Target: DUF982 domain-containing protein from Kaistia: MLDNMGDEFKPVHVWITAGTTQVVGDVVRAAEILLKHWPAEFANTDLHNAARLACLEAWQDDGEISAARDSFHAAAQEAGILAPDEVRPTRGTDPRRRRAPRRG

Starting minibinder: SREELKRIKEKVKRLKNSAKSDVAEMKKELKEILKDLSSYKKKASETSSFASKRFEKLEKLAENFLKTDKGPLEVELAFSLLLNEIEKALEAEQ

Modelled complex:
Amino acid sequence: MLDNMGDEFKPVHVWITAGTTQVVGDVVRAAEILLKHWPAEFANTDLHNAARLACLEAWQDDGEISAARDSFHAAAQEAGILAPDEVRPTRGTDPRRRRAPRRG
Amino acid sequence: SREELKRIKEKVKRLKNSAKSDVAEMKKELKEILKDLSSYKKKASETSSFASKRFEKLEKLAENFLKTDKGPLEVELAFSLLLNEIEKALEAEQ
């Protein structure tokens, strides 16, 4: 199944509306959120601007899709809307899982 | 020059808010904005340590506006960036 969400990248999870997370996996969706759903307190910061620019550059094949993703992630982190990372380390089960609560 | 930037800012803001799907009006306003930016850039390079790379990107974005007068989201993104760069330049002069 080919990706048909435009310029695909590793998903970033964000909270946009009250208690609702969005999975942002392409440049078009990232740009929409940066434009229409961004917290006003963090609008037009250096990171917000860098994310919008990186999305436009990737859109016009003048920049890396991964740079757009990373810039969006940084701006979302600054704005406090970054949801728990999709930390799915499929390559490794937790090797220290037996760190049971021994203190008591 | 600060006054020039403020006028350019108002033009971009108006265009962003009212011309989201009016391509002919967008092209006309964009050409005026490009003229104003060129005048401002010339004066700024005489007297300030503005980030000249930022104006280079604005010029490239303006050229893309003229070519990609489709896709309202892409156009809106580009105008948002232009406003942001203008506001940063105004703050740097404060």

All structures and binding effects described here are computed predictions, not measurements.

## Design 1

Problem: What does Leu61Val do in the binder's third helix?

Solution: Predicted binding is stronger, and this becomes the parent sequence. Leu61 rested against target Leu56, whereas valine only grazes Leu56 and Gln60. Binder Ala78 now reaches target Leu56, Ser80 hydrogen-bonds to target Arg52, and Lys57 pairs with target Asp62. The shorter side chain may let the helices settle differently.

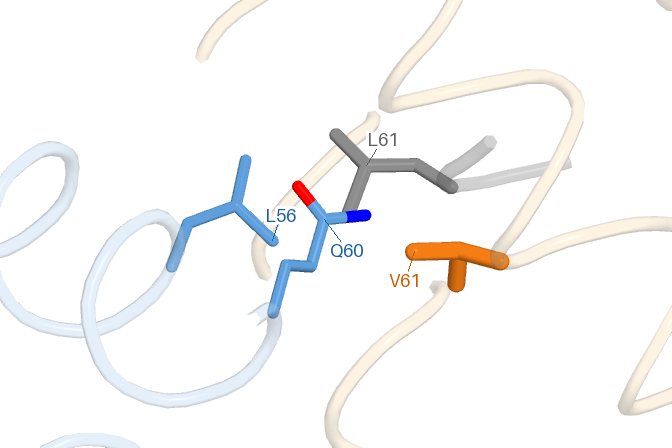
Leu61Val near target Leu56 and Gln60, with the old side chain gray, the new one orange and target residues blue. Dashes in these pictures mark polar contacts in a single prediction; the discussion ignores those that don't recur across predictions.

## Design 2

Problem: How does Lys60Leu fare in the same helix?

Solution: Predicted binding is essentially unchanged, so the parent stays. Lysine only brushed target Gln60, and leucine makes no lasting contact, suggesting a peripheral position.

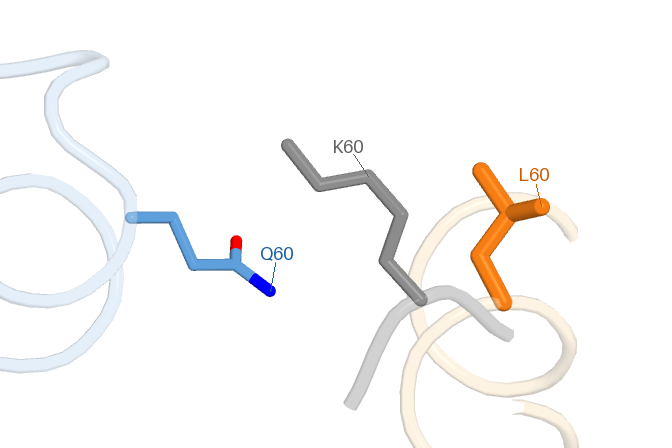
Lys60Leu beside target Gln60.

## Design 3

Problem: What follows from Leu77Tyr/Ala78Trp in the binder's fourth helix?

Solution: The pair makes predicted binding much weaker and is dropped. Leu77 nestled among target Leu35, Arg52, Cys55, Leu56 and Trp59, with Ala78 against Leu56. The variant cannot be placed reliably. Crowding is plausible, but neither swap can be blamed individually.

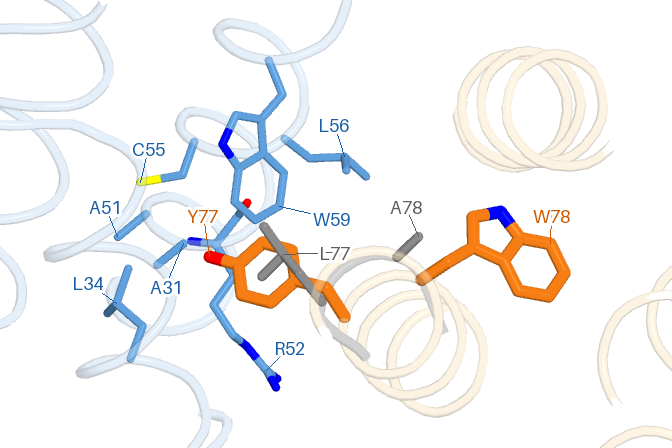
Leu77Tyr/Ala78Trp with target residues including Arg52, Cys55, Leu56 and Trp59.

## Design 4

Problem: What about Leu81Lys, a turn further along?

Solution: Predicted binding is far weaker, and leucine stays. It lay against target Arg52 and Leu53, while the lysine variant has no dependable docking position. A positive charge probably suits neither the arginine nor the hydrophobic leucine.

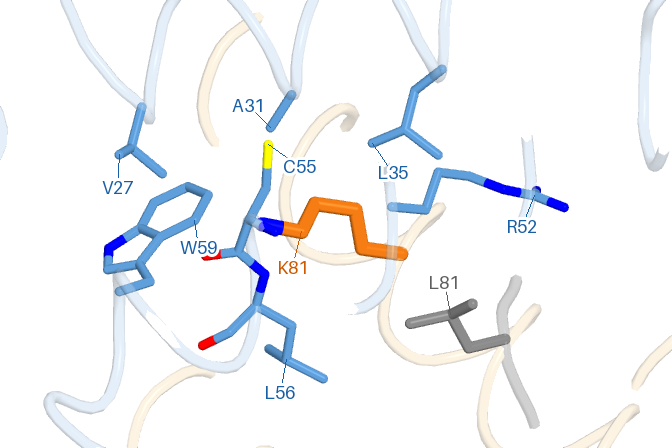
Leu81Lys overlaid on the parent's pose, with target residues including Leu35, Arg52 and Leu56.

## Design 5

Problem: How does the fourth helix respond to Glu76Tyr?

Solution: This swap gives much weaker predicted binding and is discarded. Glutamate touched target Leu35 and formed a salt bridge with Lys36. With tyrosine the binding mode is uncertain, perhaps because a bulky, uncharged ring fits poorly there.

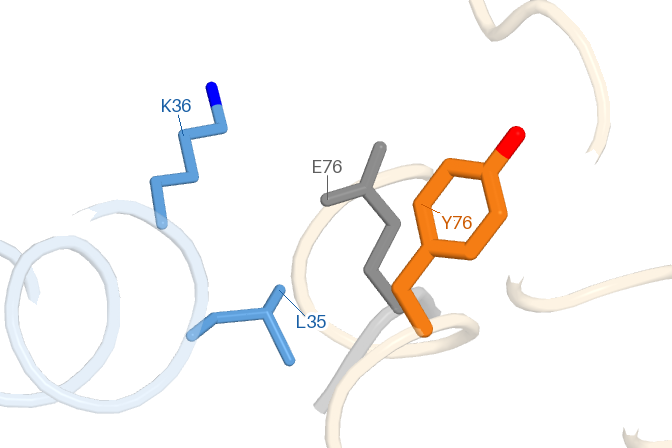
Glu76Tyr beside target Leu35 and Lys36.

## Design 6

Problem: What is the effect of Lys60Ser?

Solution: Predicted binding is about the same, and the parent is retained. Serine gives up lysine's faint contact with target Gln60, and binder Ala78 slips off target Leu56. Position 60 again appears to contribute little.

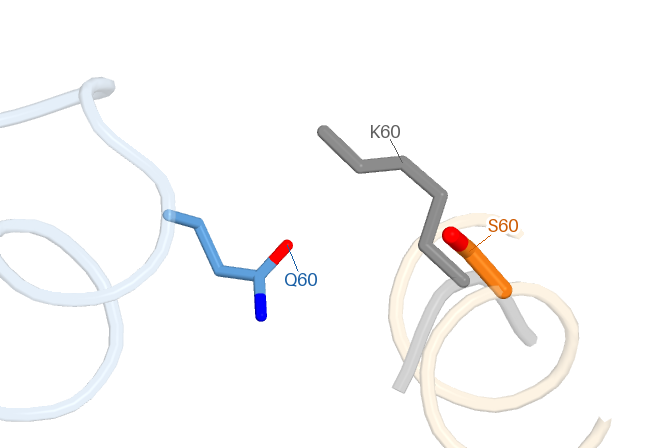
Lys60Ser beside target Gln60.

## Design 7

Problem: What happens with Ala78Lys in the fourth helix?

Solution: Predicted binding is weaker, so alanine remains. Its methyl group met target Leu56, a hydrophobic partner that offers nothing to lysine's charge. That mismatch is only an inference, since the variant has no trustworthy placement.

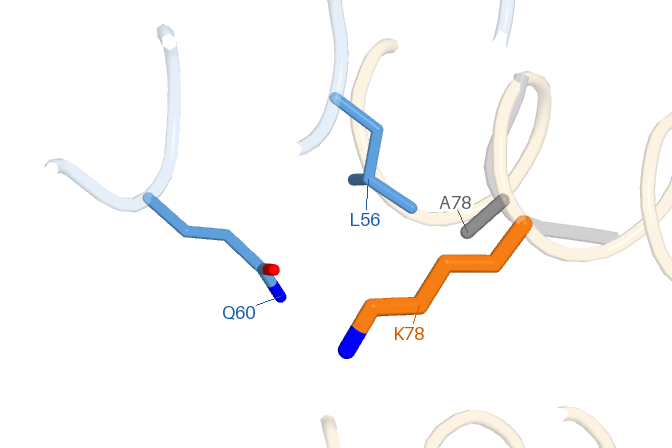
Ala78Lys near target Leu56 and Gln60.

## Design 8

Problem: How does Lys57Arg compare in the third helix?

Solution: Arginine gives weaker predicted binding and is not kept. Lysine touched target Glu57, hydrogen-bonded to Gln60 through a backbone contact, and paired with Asp62. Arginine instead lies against Leu53 and pairs with Glu57. Polar contacts form elsewhere, but binder Leu77 loses target Cys55 and Trp59, and Ala78 loses Leu56. That lost packing may outweigh the gains.

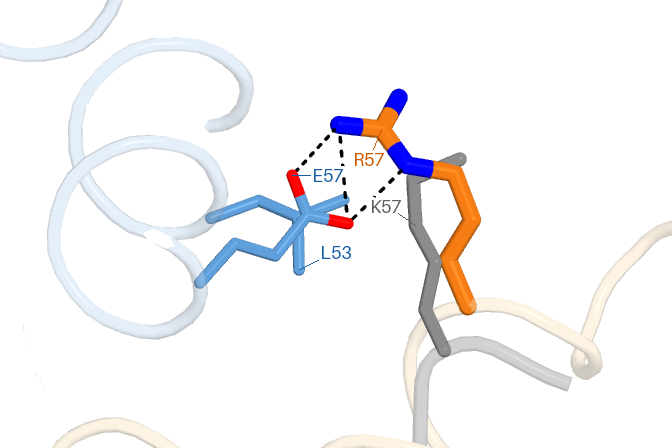
Lys57Arg near target Leu53 and Glu57, with the old binder overlaid on the new pose.

## Design 9

Problem: What comes of Glu76Leu/Glu85Lys, both in the fourth helix?

Solution: Much weaker predicted binding results, and neither swap is kept. Glu76 engaged target Leu35 and Lys36, while Glu85 had no steady partner. No reliable complex emerges. Removing acids and adding lysine may suit this helix poorly near target Lys36 and Arg52, though the swaps' effects cannot be separated.

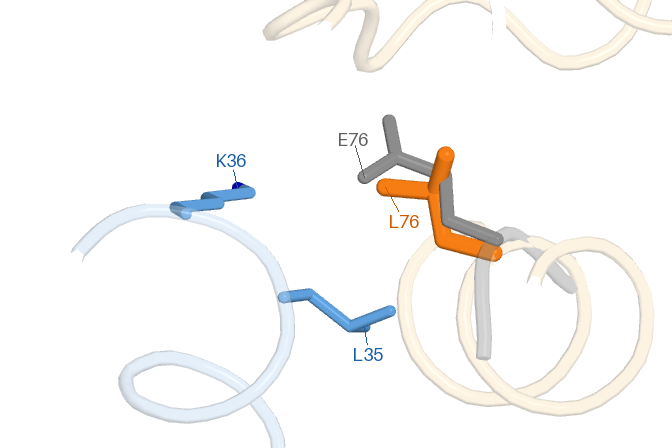
The Glu76Leu swap beside target Leu35 and Lys36.

## Design 10

Problem: What does shortening two acids with Glu74Asp/Glu76Asp do?

Solution: Predicted binding becomes far weaker, so the parent stands. Glu74 leaned on target Trp59, and Glu76 reached Leu35 and Lys36. The variant's placement is uncertain. Charge is preserved, so shorter reach or aspartate's lower helix propensity may be responsible, at either position or both.

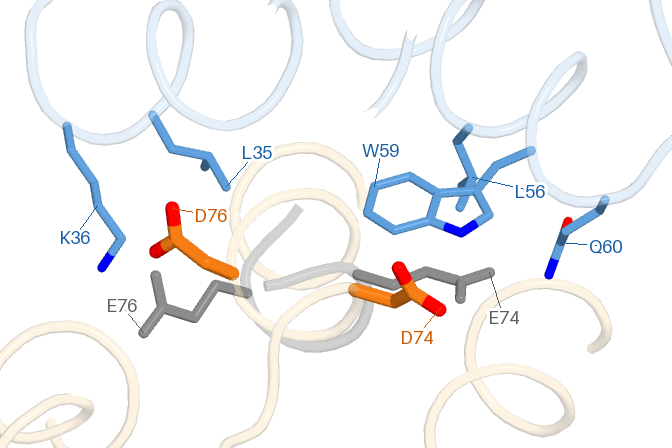
Glu74Asp/Glu76Asp overlaid on the parent's pose, with target Leu35, Lys36, Leu56, Trp59 and Gln60.

## Design 11

Problem: What is the result of Ala78Phe?

Solution: Predicted binding is stronger, making this the parent sequence. Phenylalanine meets target Leu56 as alanine did, presumably covering more hydrophobic surface. Binder Val61 and Asn64 gain hydrogen bonds to target Gln60, and Lys57 now rests on target Leu53. The gain comes although binder Leu73 leaves target Leu35, and Lys57 and Glu76 lose their salt bridges to target Asp62 and Lys36.

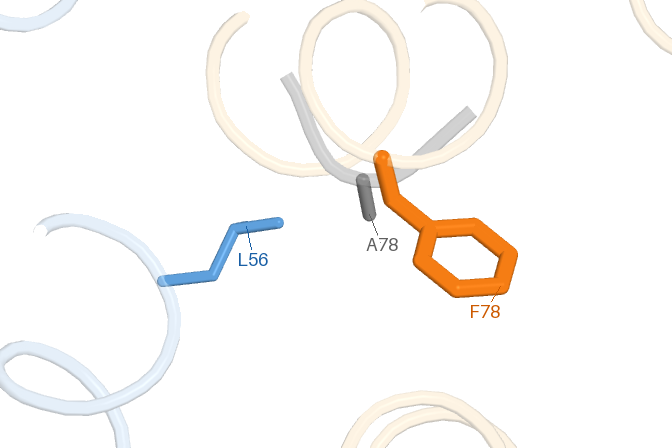
Ala78Phe beside target Leu56.

## Design 12

Problem: How does Val61Lys play out in the third helix?

Solution: It yields weaker predicted binding, and valine stays. Lysine keeps valine's contacts with target Leu56 and Gln60 and adds salt bridges to Glu57 and Asp62. However, binder Phe78 loses target Leu56, Asn64 loses its hydrogen bond to Gln60, and Leu81 leaves Asn49. The long side chain seems to shift the fit at a cost that the new polar contacts do not repay.

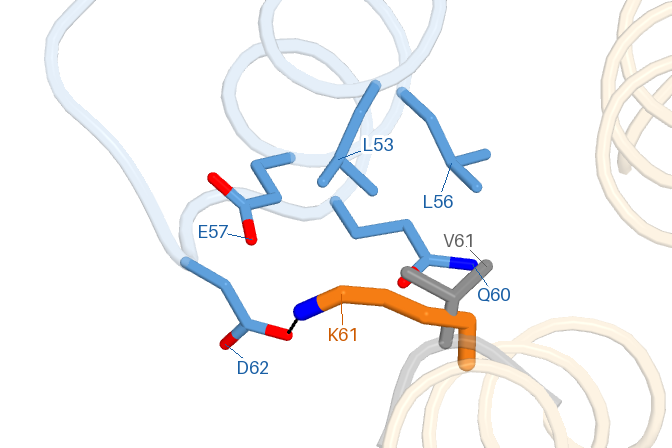
Val61Lys among target Leu53, Leu56, Glu57, Gln60 and Asp62.

## Design 13

Problem: What does the isomer swap Leu58Ile do in the same helix?

Solution: Predicted binding is weaker, and the swap is set aside. Leucine touched target Leu53, but isoleucine holds no steady contact. Branching nearer the backbone probably leaves it unable to reach that partner.

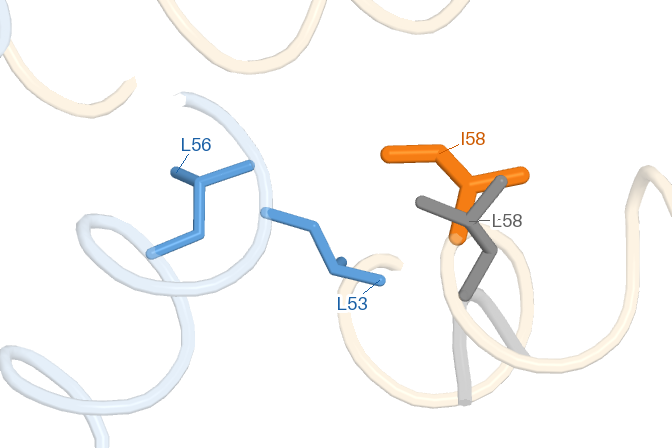
Leu58Ile near target Leu53 and Leu56.

## Design 14

Problem: What follows from Asn84Ser/Glu85Leu, late in the fourth helix?

Solution: Together they give stronger predicted binding and enter the parent sequence. Serine keeps asparagine's packing and hydrogen bond with Asn44, in a target loop, and adds hydrogen bonds to Asn49 and Arg52. Leu85 only skims Asn49, to which glutamate was hydrogen-bonded. A small hydroxyl plausibly suits this polar cluster, but neither swap earns the credit alone.

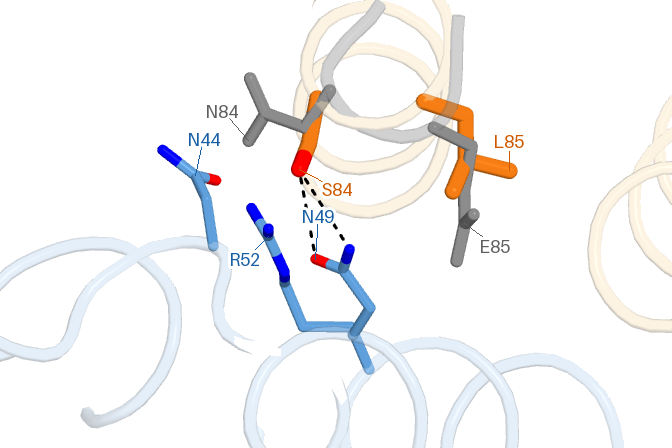
Neighboring swaps Asn84Ser/Glu85Leu with target Asn44, Asn49 and Arg52.

## Design 15

Problem: What does Ser80Asp do one turn earlier?

Solution: Predicted binding is much the same, so serine stays. Its hydrogen bond to target Arg52 gives way to an aspartate contact with Leu35, and binder Leu77 loses target Trp59. No salt bridge to Arg52 appears, despite the complementary charge.

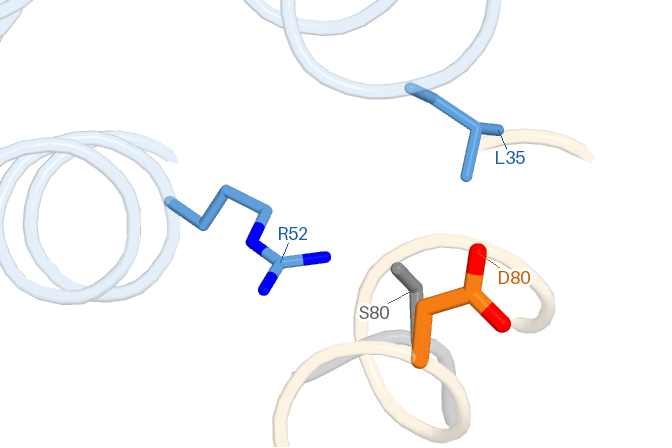
Ser80Asp near target Leu35 and Arg52.

## Design 16

Problem: How does Glu76Asp fare by itself?

Solution: There is no clear change in predicted binding, and the parent is kept. Both acids touch target Leu35, although binder Ser80 loses its hydrogen bond to target Arg52. This casts suspicion on Glu74Asp in design 10, but the parent has changed since then.

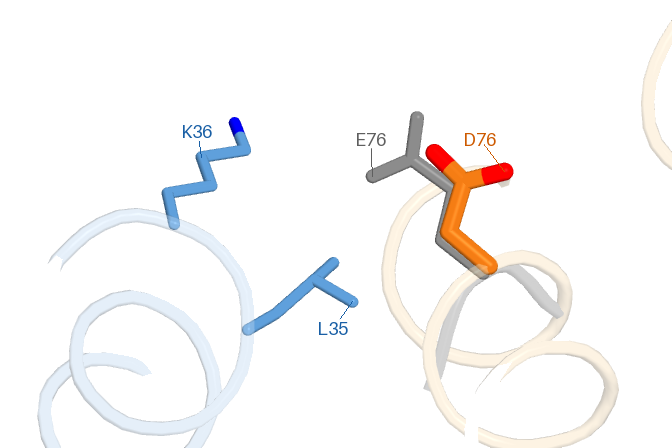
Glu76Asp beside target Leu35 and Lys36.

## Design 17

Problem: What happens with Leu77Phe?

Solution: Predicted binding is much weaker, and leucine is retained. It sat among target Leu35, Arg52, Leu56 and Trp59, whereas the phenylalanine variant cannot be docked with confidence. Together with design 3, this suggests a pocket too tight for an aromatic ring.

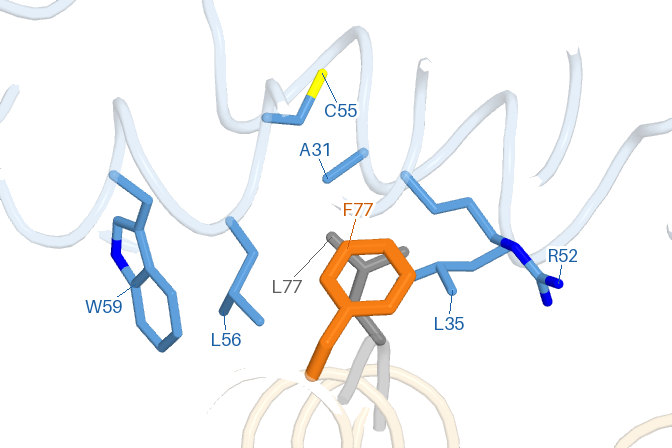
Leu77Phe among target Ala31, Leu35, Arg52, Cys55, Leu56 and Trp59.

## What the target wants

Design 14 is the best overall, carrying Leu61Val/Ala78Phe/Asn84Ser/Glu85Leu. Its predicted binding is much stronger than the starting design's, and its interface is modelled with confidence.

Final sequence: SREELKRIKEKVKRLKNSAKSDVAEMKKELKEILKDLSSYKKKASETSSFASKRFEKLEKVAENFLKTDKGPLEVELFFSLLLSLIEKALEAEQ

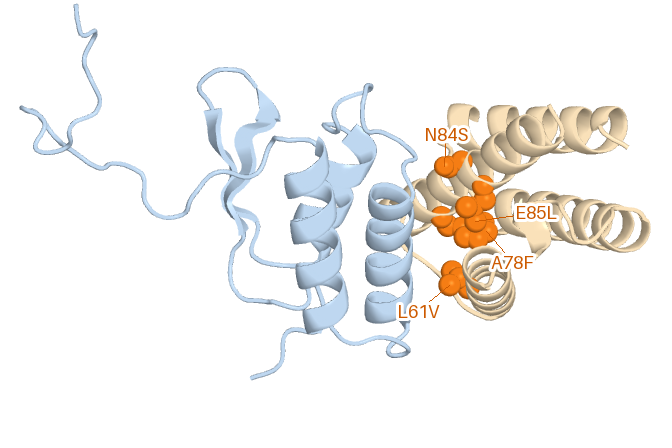
The final complex, with the target pale blue, the binder pale orange and side chains that differ from the start as orange spheres.

The predictions favor a hydrophobic center on the binder's fourth helix: Leu77 among target Leu35, Arg52, Leu56 and Trp59, Phe78 on Leu56, and Leu81 against Asn49, Arg52 and Leu53. Binder Leu73 and Glu74 flank this center at target Trp59, and either acid serves at position 76, beside target Leu35.

On the third helix, they favor compact Val61 against target Leu56 and Gln60, lysine at 57 and leucine at 58, while position 60 is permissive. Polar side chains complete the modelled edges: binder Asn64 bonds to target Gln60, Ser80 to Arg52, Ser84 (introduced with Leu85) to Asn44, Asn49 and Arg52, and Lys88 to Asp46 and the Asn44 backbone.

The predictions argue against aromatic rings at binder positions 76 and 77, lysine at 61, 78 or 81, shortening both acids at 74 and 76, and adding salt bridges at the expense of hydrophobic packing.